The target is large ribosomal subunit protein bL17, from the Terrabacteria group.

Target sequence: MLGAVTRKLNRDTGERKALFRDLVGALILNGRVETTVARAKETKKIADRLVDLALRGDLHARRQVRRLLTDDRVVRRLFAEVAPKFQKGRGGYTRIVRTRARRGDAAEMAIIELLA

Starting binder sequence: MPKEDAEEILSLLKAIKNAANKIEERVKLLKKGGPSKEDEKKYKDQIVTFTRGIIITAEFIIEIVEKNMQ

Structure prediction before any mutation:
Amino acid sequence: MLGAVTRKLNRDTGERKALFRDLVGALILNGRVETTVARAKETKKIADRLVDLALRGDLHARRQVRRLLTDDRVVRRLFAEVAPKFQKGRGGYTRIVRTRARRGDAAEMAIIELLA
Amino acid sequence: MPKEDAEEILSLLKAIKNAANKIEERVKLLKKGGPSKEDEKKYKDQIVTFTRGIIITAEFIIEIVEKNMQ
């Protein structure tokens, strides 16, 4: 019983990490992505940190970004096209806009988007 | 070279041009005189950021070209 439940939860944890890598990648490539409010909040934390790292632009920052983002084109777009639109140290390079507020079992949806 | 790589190199070159234009704009603002001390520092910090962006973008282009030469 507990072993089977634990195994499922470990799989879901790995799928969760892949989900956020994909969400952040889509945000960088497309400038926006729709998801739940809870996922958008986590995506914002990750994306804001990645932009901060890209604004440093040194080798250490590149290595840190590549630990999170595995697609080279996403990394290149972050450094070359996305980060230069922002000012260093500003923070808050993304915004979350709720698209619907609903009570019940349905999760609230939101759009997360790059501010530039 | 694959078309996708050529398209990415073109995009990266355009990013370099855009950053260079932004640098030139800030230099012109600094040369005019008149910015506040706070704005002067901001423009200088932006120039540094854009310069670093050009360097790393050029490195990305070099990597793509070198990969395609092997």

All the structures and binding outcomes that follow come from computation, and none has been measured.

What happens when the binder's Thr57, in its second helix, becomes Ala? Predicted binding is far weaker, and the starting design remains the baseline. Thr57 rests against the target's Ala80, whereas the variant cannot be placed on the target with confidence. Ala may be too small to fill the space opposite such a short side chain.

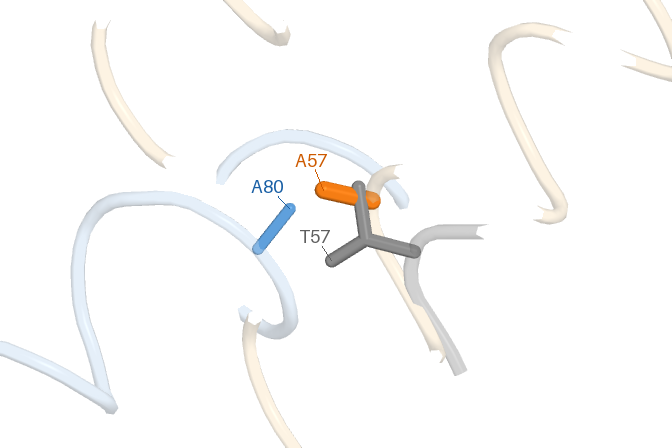
Thr57 to Ala beside the target's Ala80, with the old side chain gray, the new one orange and target residues blue. These views use one predicted model apiece and draw its polar contacts as dashes; the text follows the consensus of the predictions, so the two can differ.

How does swapping Ser11 to Arg, in the binder's first helix, play out? Predicted binding is far stronger, and this becomes the baseline. Ser hydrogen bonds to the target's Glu81. Arg forms a salt bridge with it and lies against both Glu81 and Arg77, despite sharing the latter's positive charge. The binder's Glu8 also gains a salt bridge with Arg77, perhaps easing that repulsion, and its Leu12 settles against the target's Arg76.

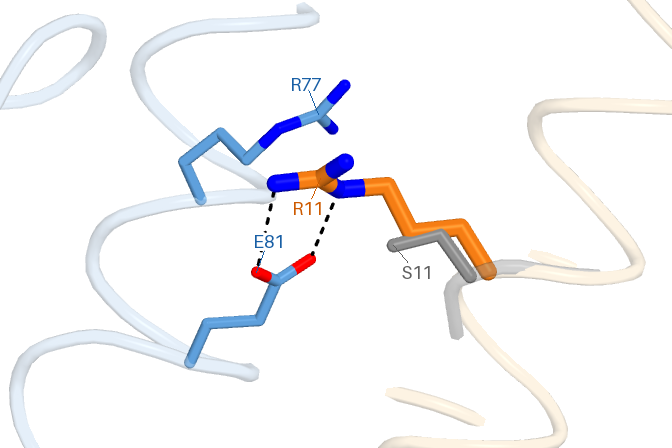
Ser11 to Arg, with the target's Arg77 and Glu81.

What about Phe50 to Leu, in the second helix? Predicted binding is about the same, so Phe stays. Its ring leans on the target's Pro84, which Leu only grazes, while the binder's Gln46 picks up packing and a hydrogen bond with the target's Gln87. Either these changes offset each other or neither matters much.

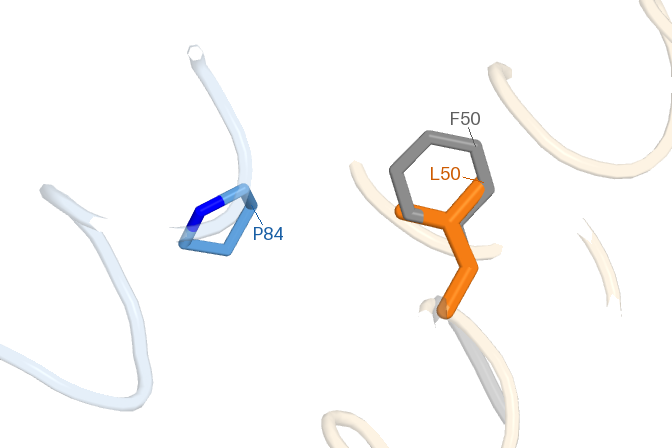
Phe50 to Leu, with the target's Pro84.

Suppose the binder's Arg11 becomes Thr? The swap makes predicted binding much weaker, and Arg is kept. Thr hardly reaches the target's Glu81, and the salt bridges from Arg11 to Glu81 and from the binder's Glu8 to the target's Arg77 both disappear. Like Ser, Thr is short and neutral, which suggests that this position rewards reach and positive charge.

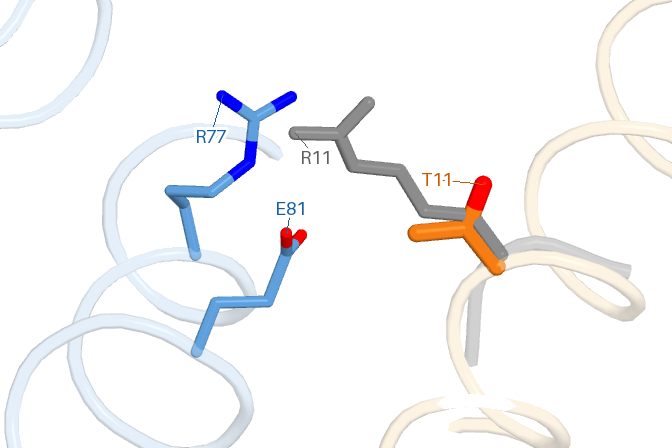
Arg11 to Thr, with the target's Arg77 and Glu81.

What does Phe60 to Asp do in the second helix? Predicted binding is far weaker, and the baseline holds. Phe60 nestles among the target's Arg62, Val75, Arg76 and Phe79; with Asp, no reliable bound arrangement emerges. An acid might seem a natural partner for arginines, but their long stems, together with Val75 and Phe79, probably form a surface better suited to a hydrophobic ring.

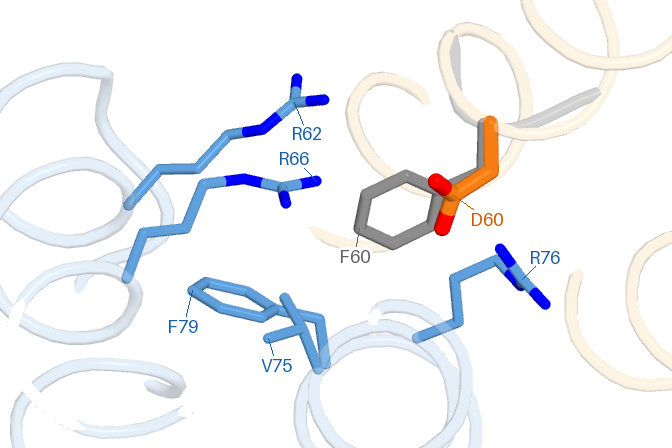
Phe60 to Asp, overlaid on the earlier design's pose, with the target's Arg62, Arg66, Val75, Arg76 and Phe79.

How does the binder fare with Arg11 to Trp? Predicted binding is weaker, so Arg stays. Trp covers the target's Arg77, Ala80 and Glu81 but cannot form a salt bridge. Elsewhere, the binder's Ala15 leaves Ala80, Thr49 leaves the target's Leu55, and Lys22 loses a hydrogen bond to the backbone of the target's Pro84. Bulk appears to recover only part of what Arg supplies.

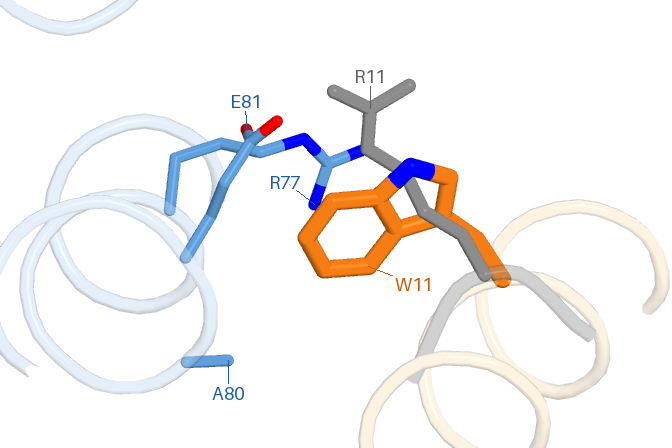
Arg11 to Trp, with the target's Arg77, Ala80 and Glu81.

What follows from Arg52 to Tyr, in the second helix? Predicted binding becomes much weaker, and the swap is dropped. Arg52 hydrogen bonds to the backbone of the target's Arg56, while the Tyr variant's position on the target is uncertain. A long, flexible hydrogen bond donor can plausibly reach that backbone in a way a stiff ring cannot.

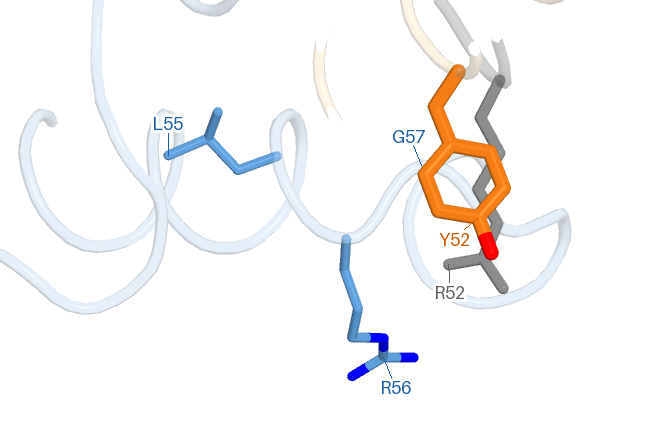
Arg52 to Tyr, with the target's Leu55, Arg56 and Gly57.

And if the binder's Phe60 becomes Glu? The result is far weaker predicted binding, and Phe is retained. As with Asp, the ring is gone from its seat against the target's Val75, Phe79 and neighboring arginines, and no trustworthy complex is found. Lengthening the acid does not seem to replace hydrophobic packing.

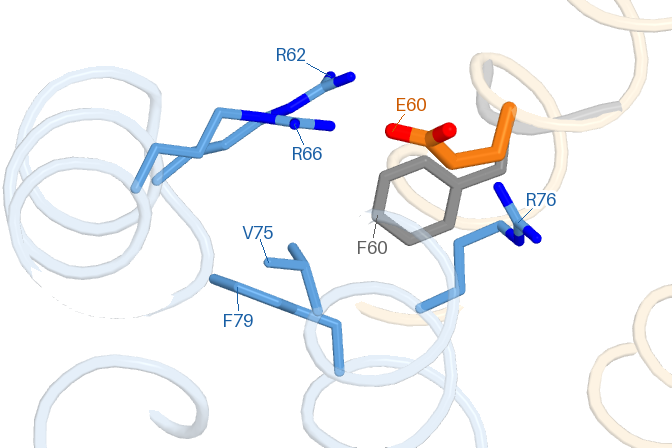
Phe60 to Glu, overlaid on the earlier design's pose, with the target's Arg62, Arg66, Val75, Arg76 and Phe79.

Where does Gly53 to Leu, in the second helix, lead? Predicted binding is stronger, and Leu53 joins Arg11 in the baseline. Gly has no side chain and makes no lasting contact, whereas Leu fits against the target's Phe79, Ala83 and Pro84. It likely fills a hydrophobic gap, and Leu also generally favors a helix more than Gly does. The binder's Gln46 gains a hydrogen bond to the target's Gln87, though that bond came without benefit in the Phe50 step.

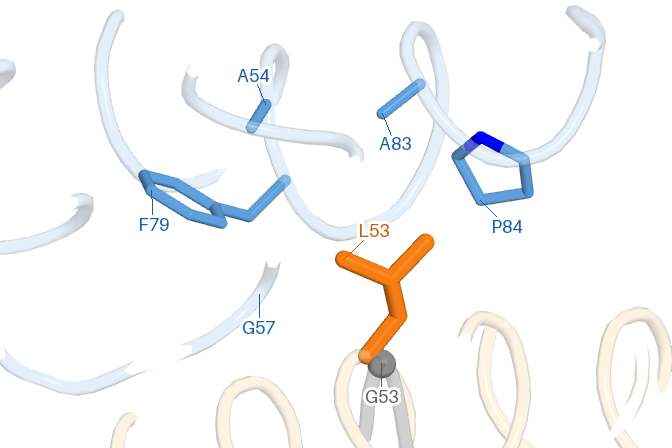
Gly53 to Leu, with the target's Ala54, Gly57, Phe79, Ala83 and Pro84.

What if the binder's Leu53 then becomes Pro? Predicted binding turns far weaker, so Leu stays. Pro still meets the target's Pro84 but gives up Phe79 and Ala83. Along the same helix, Gln46, Thr49 and Phe50 lose their contacts with the target's Gln87, Leu55 and Pro84, respectively. Pro lacks the backbone hydrogen that a helix relies on, and a local distortion could explain these wider losses.

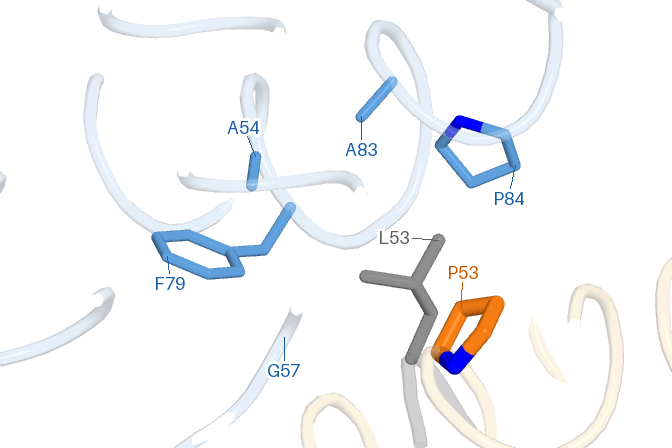
Leu53 to Pro, with the target's Ala54, Gly57, Phe79, Ala83 and Pro84.

What is the effect of Glu59 to Phe, in the second helix? Predicted binding is essentially unchanged, and the baseline keeps Glu. Its salt bridge with the target's Arg62 vanishes, the new ring finds no steady partner, and the binder's Phe60 slips off the target's Val75. The bridge may be dispensable because the binder's Glu63 also pairs with Arg62.

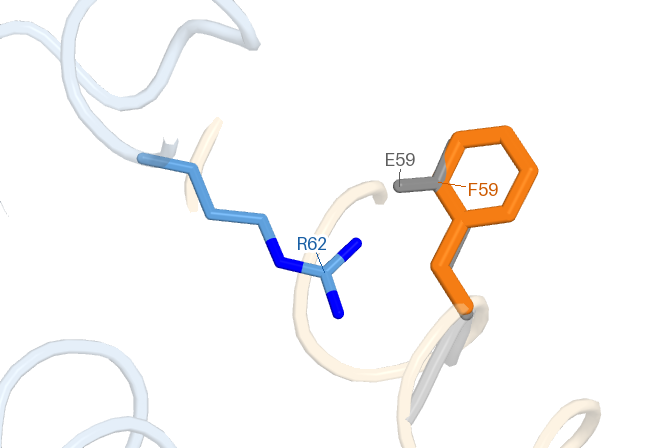
Glu59 to Phe, with the target's Arg62.

How about Lys22 to Met, in the first helix? There is no real change in predicted binding, and Lys remains. Both side chains merely brush the target's Pro84, so the charge here appears to contribute little.

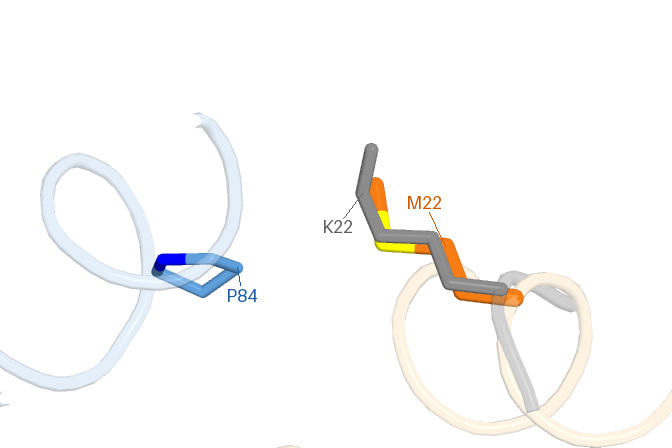
Lys22 to Met, with the target's Pro84.

What happens with the binder's Glu59 to Asp? Predicted binding holds about level, and the swap is not adopted. The shorter acid scarcely reaches the target's Arg62 and loses the salt bridge. Together with the Phe swap, this suggests that the pairing is optional.

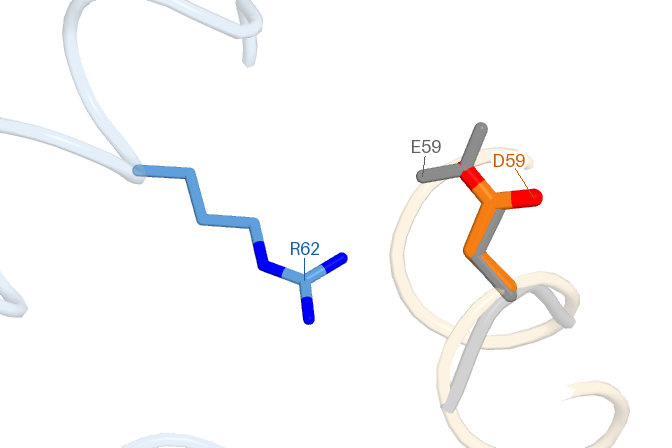
Glu59 to Asp, with the target's Arg62.

What comes of Lys42 to Ser, in the second helix? Predicted binding is much as before, so the baseline stands. Lys only skims the target's Gln87, and Ser makes no consistent contact. There was probably little to lose at this edge of the interface.

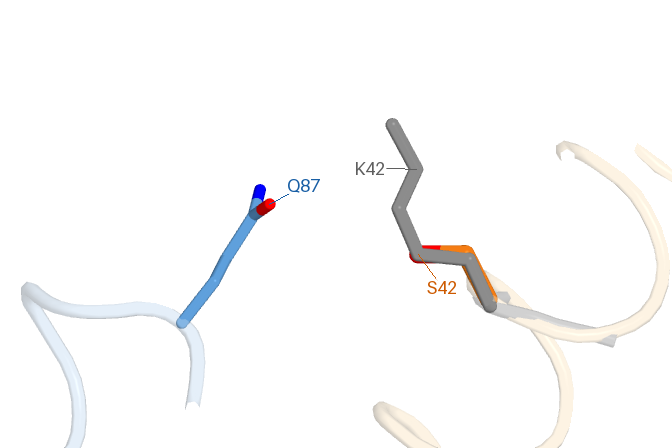
Lys42 to Ser, with the target's Gln87.

Suppose the binder's Lys22 becomes Arg? This leaves predicted binding about the same, and Lys is kept. Arg sits more fully against the target's Pro84, and the binder's Thr49 gains a hydrogen bond to the backbone of the target's Leu55. The contacts do not explain why these additions bring no benefit.

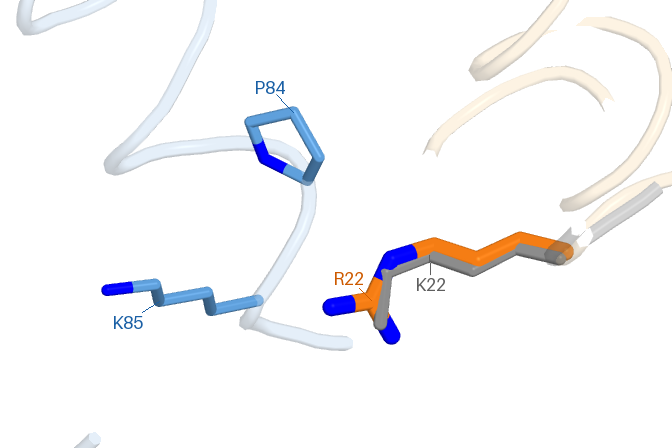
Lys22 to Arg, with the target's Pro84 and Lys85.

How does the binder's Phe60 to His turn out? Predicted binding is far weaker, and Phe stays. His keeps an aromatic ring, yet the variant has no dependable placement on the target. Being smaller and more polar, it presumably shares the difficulty of Asp and Glu in matching the hydrophobic surface around the target's Val75 and Phe79.

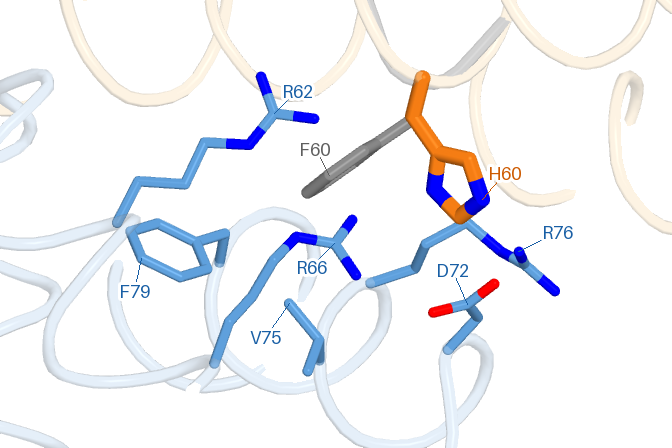
Phe60 to His, overlaid on the earlier design's pose, with the target's Arg62, Arg66, Asp72, Val75, Arg76 and Phe79.

The best design overall carries Ser11 to Arg and Gly53 to Leu. Its predicted binding is far stronger than the starting design's, and its interface is modelled with confidence.

Final binder sequence: MPKEDAEEILRLLKAIKNAANKIEERVKLLKKGGPSKEDEKKYKDQIVTFTRLIIITAEFIIEIVEKNMQ

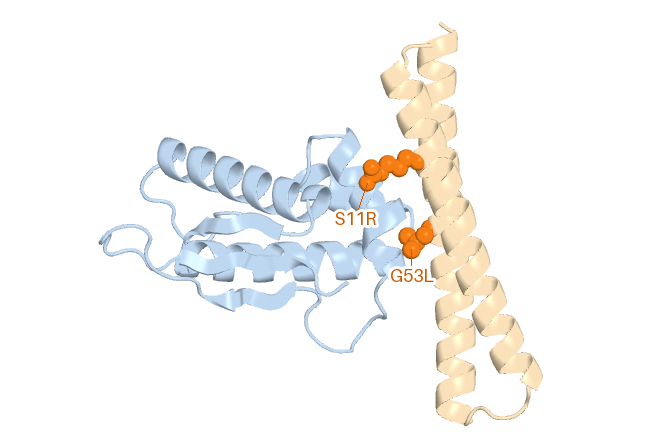
The whole final complex, with the target pale blue, the binder pale orange and the side chains that differ from the start as orange spheres.

So what does this target want from a binder? The predictions favor close packing from the second helix: a large hydrophobic ring at position 60 against the target's Val75, Phe79 and arginine stems, Leu at 53 against Phe79, Ala83 and Pro84, and Thr rather than Ala at 57 against Ala80. They also favor long, positive side chains in the right places, with Arg11 pairing with the target's Glu81 and Arg52 reaching the backbone of its Arg56. Binder positions 22, 42, 50 and 59 tolerate the swaps tried, with no predicted gain.

The predictions argue against short neutral residues or Trp at 11, Tyr at 52, Gly or Pro at 53, and acids or His at 60. Although this face of the target is rich in arginine, the modelled interface appears to depend more on covering its hydrophobic patch than on offering every arginine an acid.